The site on this Gfo/Idh/MocA-like oxidoreductase N-terminal domain-containing protein posed a problem of mixed chemistry: a small nonpolar patch lay among acidic and basic side chains, so an antibody Fv had to cover the one while accommodating the others.

Target: MTEQKVRWGVLATGGIAATFTADLVDLPDAEVVAVASRSAEPAKAFAERFGIPRAYGDWESLAYDDGIDVVYVATRTRRTVRRPG

Starting design: VH: DVQLQESGPSLVKPSQTLSLTCSVTGDSDRGYILSWIRKFPGNRLEYMGYVTPRGSAIYNPSLKSRISITRDTSKNQYYLDLNSVTTEDTATYYCANKGLLYWGQGTLVTVSA VL: DIVLTQSPATLSVTPGNSVSLSCRASQSVRRDVHWYQQKSHESPRLLIKATSELASGIPSRFSGSGSGTDFTLSINSVETEDFGMYFCQQYRSWPYTFGGGTKLEIK

This is the structural model for those sequences.
């Protein structure tokens, strides 16, 4: 049976987000499935860089993406938020 | 504006190692995660693996004992080695980014005695 | 591994008509499916991301739908440049896998 990976969303696209995403992609049990930023172009560029399938130009859309198990908040307060599930 | 190009031999004998290079241009930050995919005769596609930003590799378990994917950041090149090939490894080999948005042109490798 | 079964294997269509291509997964992949087009002598081209999002530069006559195990690529009013191979791919579970393809050809 194939084991399920933890599906991560990343909020913000700055240097901290890039460092954390690089770590996540290295993990066999994690998958980064979505990224969001305040505007579409940084999210799209970040998604292309890391092979992330979904990019959002607003933070709220990340919260409505039901394919995400856990969100990393890479803003000034940096946190991990578990999605209700 | 990323361009990917595969290079290497088009003919490899059984039991040898298939070695390919992917050259990447247009990526000034060297930030893309690069993958290898192959397409067999009969149109079956296989995601072989990718090399991470940390330089380690994630392999398809079907190939794990035979495959090596590595990179040389100074040359912006990525390498595929597939050991102990058989005629069943005859395929067109592509490099691509992990999200499969950018693909190389593909190179046909025939494994034949 | 998650097996993707595409049907039909070959689909013959007169330009101007609409078609639907099927992709069925052996277990749920939620909405984690991409679609690719490959024309003769070309590399694959990303068409649809995440079940239904058009990739950049893809004409609006292409659309995708589905969830769970059943996915559809639709082409409204097929044009002559649309003939070729179409593949679905799941990225829910490693290793990522592809369907066996549907060949779209002129009737």
């Amino acid at each position: 049976m194939t084991e399920q990976k933890v599906r991560w969303g990343v909020l913000a696209t700055g240097g901290i987000a890039a460092t954390f995403t690089a770590d996540l992609v290295d993990l066999p049990d994690a998958e980064v499935v979505a990224v969001a930023s305040r505007s579409a172009e940084p999210a799209k560029a970040f998604a292309e860089r890391f092979g992330i399938p979904r990019a959002y130009g607003d933070w709220e859309s990340l919260a409505y993406d039901d394919g995400i198990d856990v969100v990393y908040v890479a803003t000034r307060t940096r946190r991990t938020v578990r999605r209700p599930g | 504006d990323v361009q990917l190009q595969e290079s290497g031999p088009s003919l490899v004998k059984p039991s040898q190692t298939l070695s390919l290079t992917c050259s990447v241009t247009g990526d000034s930050d060297r930030g893309y995660i690069l993958s290898w995919i192959r397409k067999f005769p009969g149109n079956r596609l296989e995601y072989m693996g990718y090399v991470t930003p940390r330089g380690s590799a994630i392999y398809n378990p079907s190939l794990k004992s035979r495959i090596s994917i590595t990179r040389d950041t100074s040359k912006n090149q990525y390498y595929l080695d597939l050991n102990s090939v058989t005629t069943e490894d005859t395929a067109t080999y592509y490099c691509a980014n992990k999200g499969l948005l950018y693909w190389g042109q593909g190179t046909l490798v025939t494994v034949s005695a | 591994d998650i097996v993707l079964t595409q049907s039909p294997a070959t689909l013959s269509v007169t330009p101007g008509n609409s078609v639907s291509l099927s992709c069925r997964a052996s277990q749920s992949v939620r909405r984690d499916v991409h679609w690719y087009q490959q024309k003769s002598h070309e590399s694959p081209r990303l068409l649809i991301k995440a079940t239904s999002e058009l990739a950049s530069g893809i004409p609006s006559r292409f659309s995708g739908s589905g969830s769970g195990t059943d996915f559809t690529l639709s082409i409204n009013s097929v044009e002559t440049e649309d003939f070729g191979m179409y593949f679905c791919q799941q990225y829910r579970s490693w290793p990522y896998t592809f369907g066996g393809g549907t060949k779209l050809e002129i009737k």

All structures and outcomes here were computed, not measured. Numbering is sequential along each chain. Each round altered the best design so far, and its changes were kept only if they improved on it.

## Round 1: heavy G31D and R54V

Heavy G31 grazed target R49, while heavy R54 formed a salt bridge with target D23, hydrogen-bonded to the T19 backbone and lay against D26. The pair was a large predicted loss for binding. No reliable pose emerged, but valine could not have replaced arginine's polar bonds.

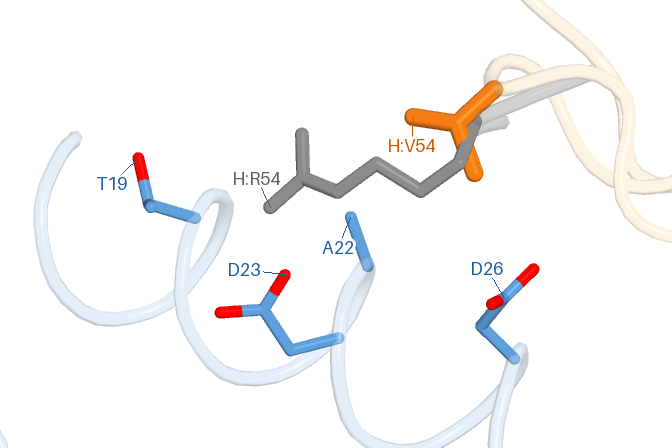
Heavy R54V overlaid on the earlier pose near target T19, A22, D23 and D26, with the old side chain gray, the new orange and the target blue. In every panel, a dashed line is a polar contact in that particular model; the text goes by what most predictions agree on, which may be fewer bonds.

## Round 2: light K49V and Y91V

Light K49 brushed target P53; light Y91 rested on that proline and hydrogen-bonded to target R54. My guess from the model was that the valines weakened binding. The pose was uncertain, though losing a ring against proline was a plausible cost.

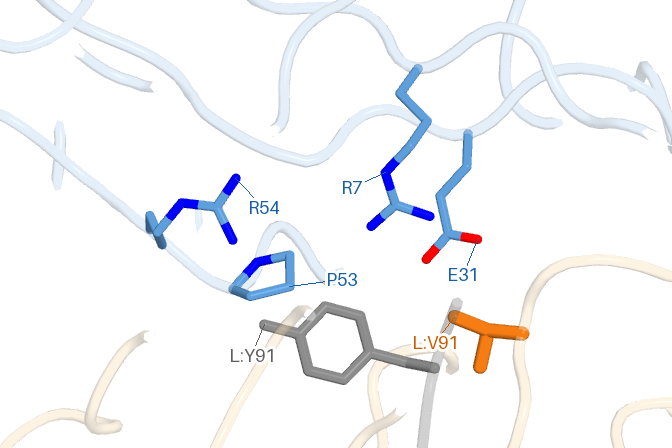
Light Y91V with target R7, E31, P53 and R54.

## Round 3: light D32Q and R92W

Light D32 formed a salt bridge with target R54. Light R92 hydrogen-bonded to target Q4 and, through backbone, to R7, whose like charge lay close against it. With these changes, the complex was predicted to be much less stable. Its geometry was unresolved, but neutral glutamine may have been a poor substitute in the charge pair.

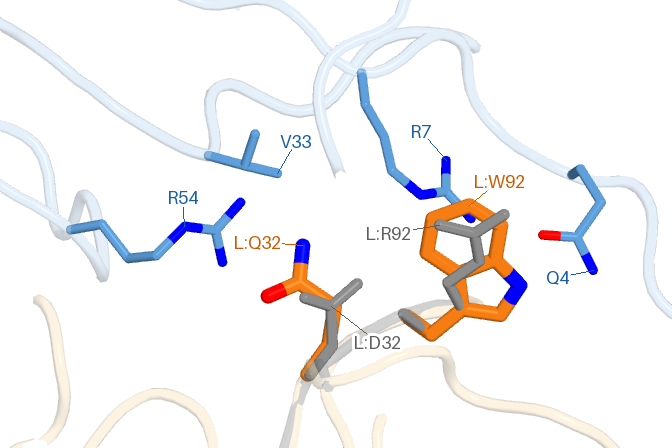
Light R92W and D32Q overlaid on the earlier pose near target Q4, R7, V33 and R54.

## Round 4: light D32G and E53R

Light D32 paired with target R54, and light E53 only skimmed target P53. The variant was modelled as a far weaker binder than the best design so far. It could not be placed reliably; removing two acids and adding a base near a target arginine may have been unfavorable.

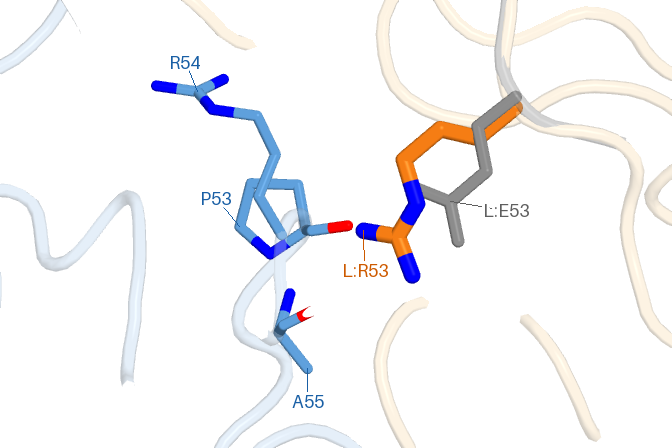
Light E53R overlaid on the earlier pose near target P53, R54 and A55.

## Round 5: heavy R54S and light Y91F

Heavy R54 engaged target T19, D23 and D26, while light Y91 met target P53 and R54. This version was expected to bind much more loosely. Without a dependable pose, I could only infer that serine's missing charge, phenylalanine's missing hydroxyl, or both mattered.

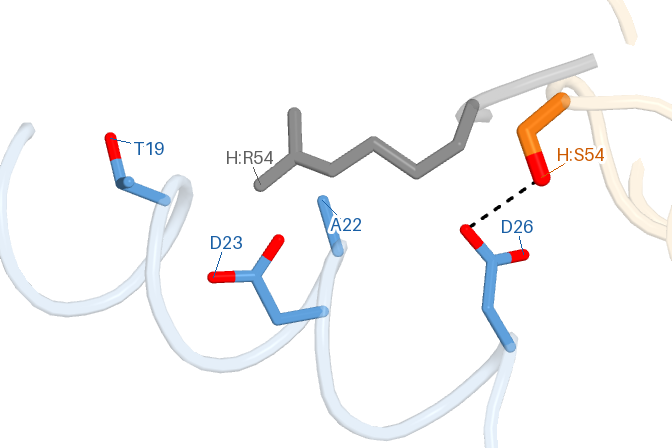
Heavy R54S with target T19, A22, D23 and D26.

## Round 6: heavy T52H and light R92Y

Heavy T52 touched and hydrogen-bonded to target D26, and light R92 contacted target Q4 and R7. As computed, the changes were a major loss for binding. The pose was doubtful, though histidine may have been too bulky for threonine's place.

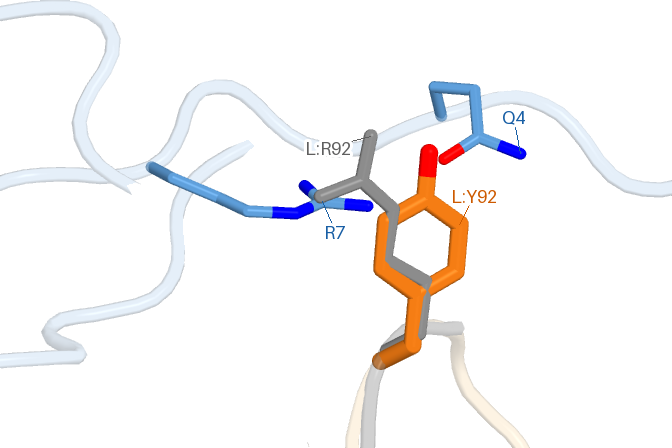
Light R92Y overlaid on the earlier pose near target Q4 and R7.

## Round 7: heavy Y32L and light R92N

Heavy Y32 lay against target E48 and R49; light R92 bonded to target Q4 and R7. The prediction was that these changes weakened binding.

Neither new residue kept a consistent contact. Heavy P53 lost target A22 and F50, heavy R54 lost its bond to T19, and light R30 came against the like-charged target R7. Removing the aromatic ring may have loosened the neighboring heavy loop.

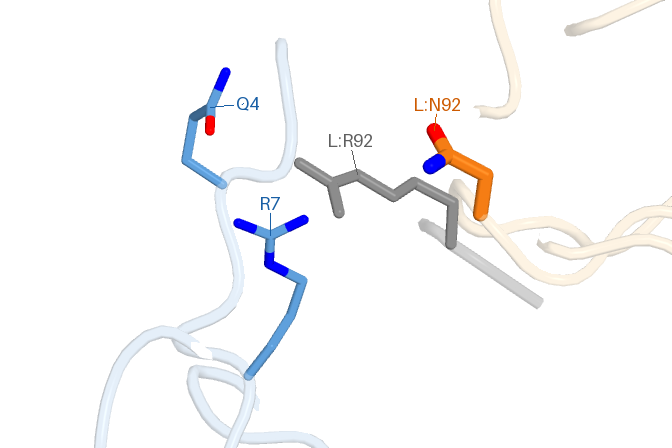
Light R92N with target Q4 and R7.

## Round 8: heavy G31F and light R92M

Heavy G31 had only a marginal contact with target R49, and light R92 sat against target R7 while bonding to Q4. With both changes, the modelled complex was more stable, and this became the best design so far.

Heavy F31 merely brushed target E48 and R49, as light M92 did target E31. However, heavy R30 and Y32 gained backbone-to-backbone hydrogen bonds with target R49, and Y32 reached F50, although heavy T52 lost its close fit against D26. A better-seated CDR-H1 or relief of charge repulsion could have helped. Neither change was isolated, and removing R92 had not sufficed in earlier pairs.

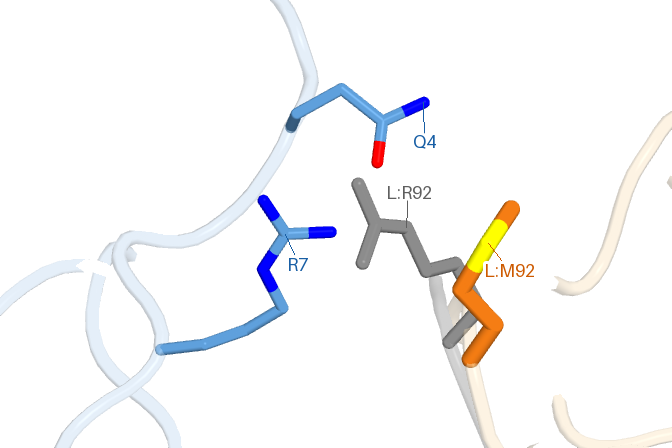
Light R92M with target Q4 and R7.

## Round 9: heavy Y32L and K98S

Heavy Y32 covered target R49 and F50. Heavy K98, originally paired with target E31, now touched G51 and bonded to its backbone. The variant was predicted to fall far below the best design so far as a binder. No trustworthy pose resulted, but the smaller side chains probably reached less of the target.

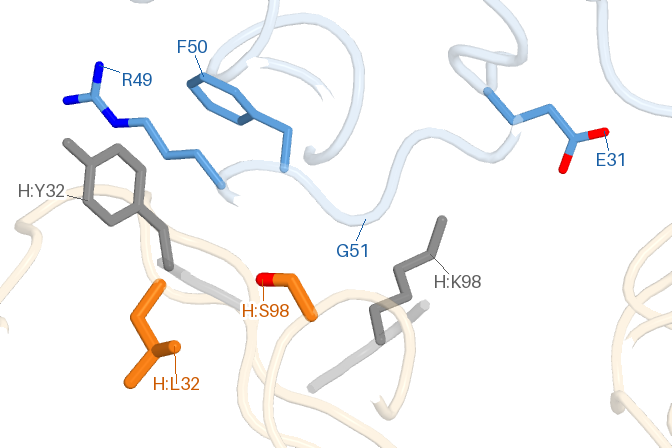
Heavy K98S and Y32L with target E31, R49, F50 and G51.

## Round 10: heavy R30V and Y50F

Heavy R30 shared a backbone hydrogen bond with target R49, and heavy Y50 grazed target K5. Modelled binding was much looser. The pose was unsettled, and the old contacts did not explain the drop, since valine retains the backbone groups.

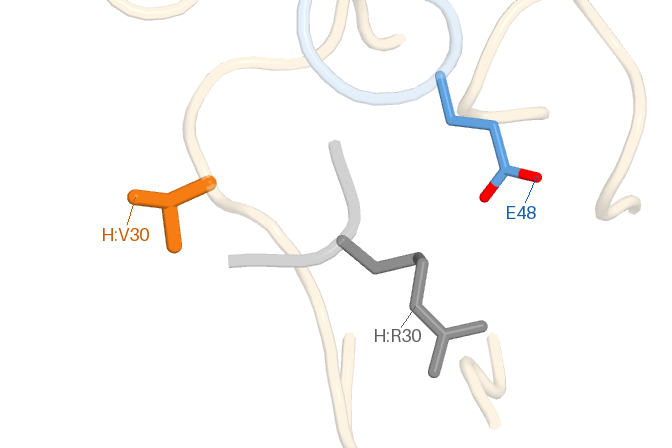
Heavy R30V overlaid on the earlier pose near target E48.

## Round 11: heavy Y50F and S56P

Heavy Y50 was at the edge of target K5, and heavy S56 hydrogen-bonded to target D26. I read the prediction as a large loss for binding. No clear pose formed. Proline, which lacks a backbone NH, may have disrupted bonding to D26, though Y50F was common to this round and the previous one.

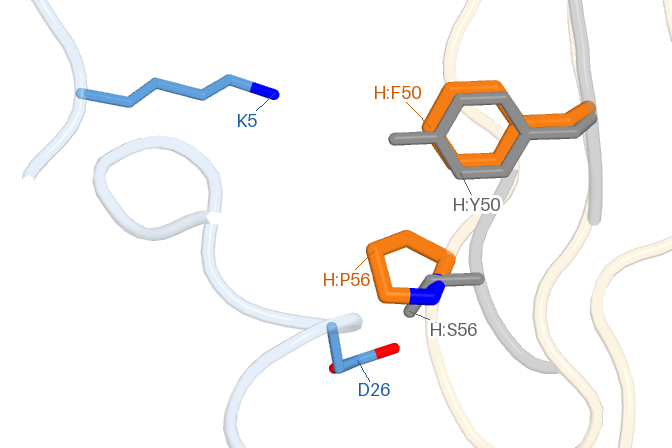
Heavy S56P and Y50F overlaid on the earlier pose near target K5 and D26.

## Round 12: heavy F31G and I33V

Heavy F31 lightly touched target E48 and R49, while heavy I33 nestled against target V25 and F50. The computed effect was a sharp weakening of binding. Placement was uncertain; glycine may have relaxed the loop, or valine underfilled the nonpolar patch.

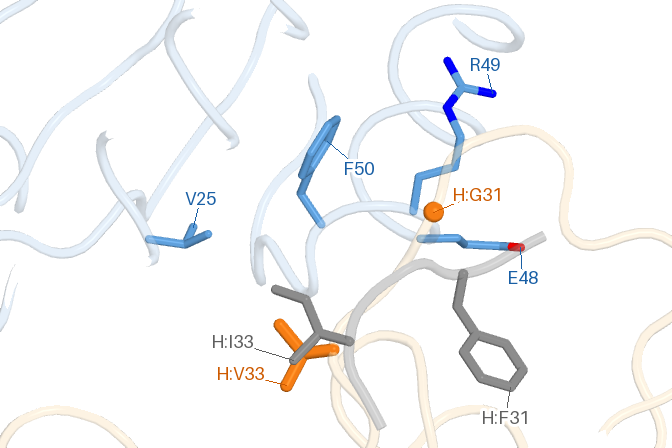
Heavy I33V and F31G overlaid on the earlier pose near target V25, E48, R49 and F50.

## Round 13: heavy I33F and light K49F

Heavy I33 sat on target V25 and F50, and light K49 skimmed target P53. With two phenylalanines, the complex was expected to be far less stable. The model gave no firm pose, but a rigid ring may have fitted isoleucine's space poorly.

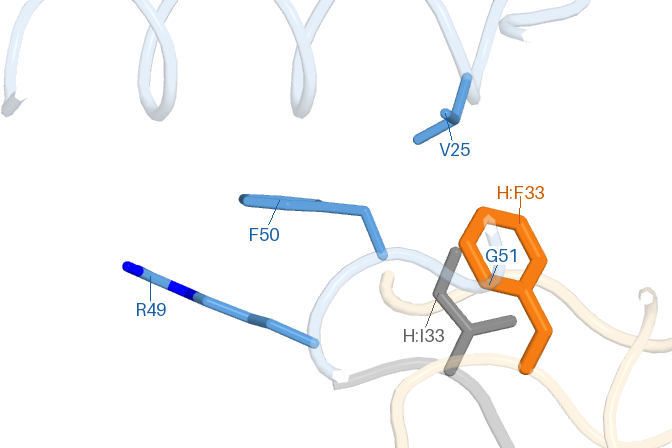
Heavy I33F with target V25, R49, F50 and G51.

## Round 14: heavy I33M and light Y91R

Heavy I33 contacted target V25 and F50, and light Y91 rested on target P53. The result was modelled as a much poorer binder than the best design so far.

Heavy M33 retained both contacts, whereas light R91 only grazed target E31 and P53. Heavy R54 lost its bond to T19, while heavy T52 settled against D26 and light M92 against R7. Losing the ring on proline seemed the likelier cost, although methionine was not cleared.

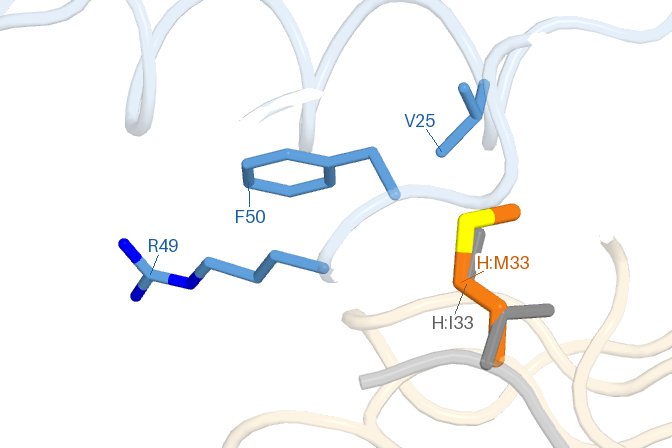
Heavy I33M with target V25, R49 and F50.

## Round 15: heavy Y32W and S56G

Heavy Y32 lay on target R49 and F50, with a backbone bond to R49, and heavy S56 hydrogen-bonded to target D26. This variant was predicted to bind more tightly, and both changes were kept.

Heavy W32 preserved tyrosine's contacts, heavy G56 bonded to D26 through its backbone, and heavy T52 regained its close fit there. The broader ring may have covered more surface, or glycine let CDR-H2 settle closer.

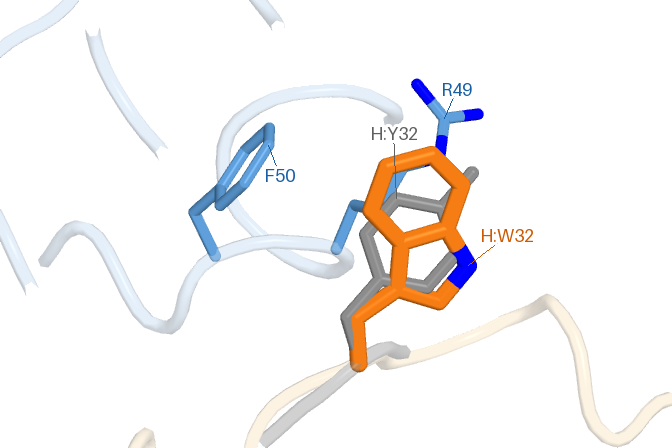
Heavy Y32W with target R49 and F50.

## What the predictions favored

The best design carried heavy G31F, Y32W and S56G with light R92M. Its predicted binding was far better than the start's, with moderate confidence in the interface.

Final design: VH: DVQLQESGPSLVKPSQTLSLTCSVTGDSDRFWILSWIRKFPGNRLEYMGYVTPRGGAIYNPSLKSRISITRDTSKNQYYLDLNSVTTEDTATYYCANKGLLYWGQGTLVTVSA VL: DIVLTQSPATLSVTPGNSVSLSCRASQSVRRDVHWYQQKSHESPRLLIKATSELASGIPSRFSGSGSGTDFTLSINSVETEDFGMYFCQQYMSWPYTFGGGTKLEIK

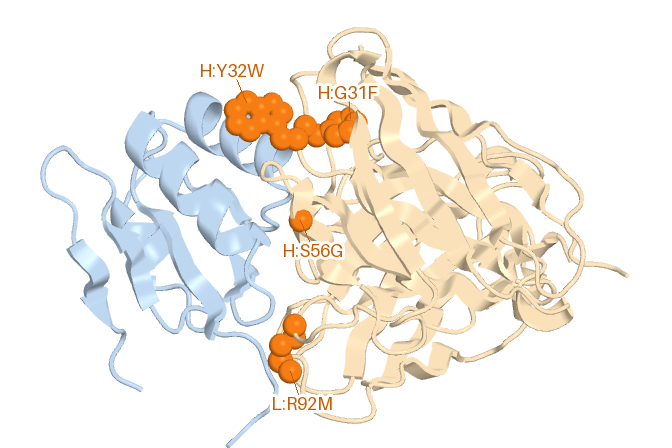
The final complex, with the target pale blue, the binder pale orange and side chains differing from the start as orange spheres.

Because every change came paired, these preferences remained inferences. The predictions favored an aromatic at heavy 32 over target R49 and F50, with isoleucine at heavy 33 and proline at heavy 53 covering V25 and F50. Target D23 and D26 suited arginine at heavy 54 and small hydrogen-bonding residues at heavy 52 and 56, where glycine's backbone sufficed. Heavy K98 held target G51, and heavy L101 and Y102 met E48.

On the light chain, the models favored D32 opposite target R54, Y91 on P53 and Y96 bonding to E31. Methionine at light 92 and phenylalanine at heavy 31 helped as a pair despite little direct contact. The changes to avoid, on these predictions, were removing the salt bridges to target D23 and R54, giving up the rings at heavy 32 or light 91, reshaping heavy I33, and putting bulk or proline beside target D26.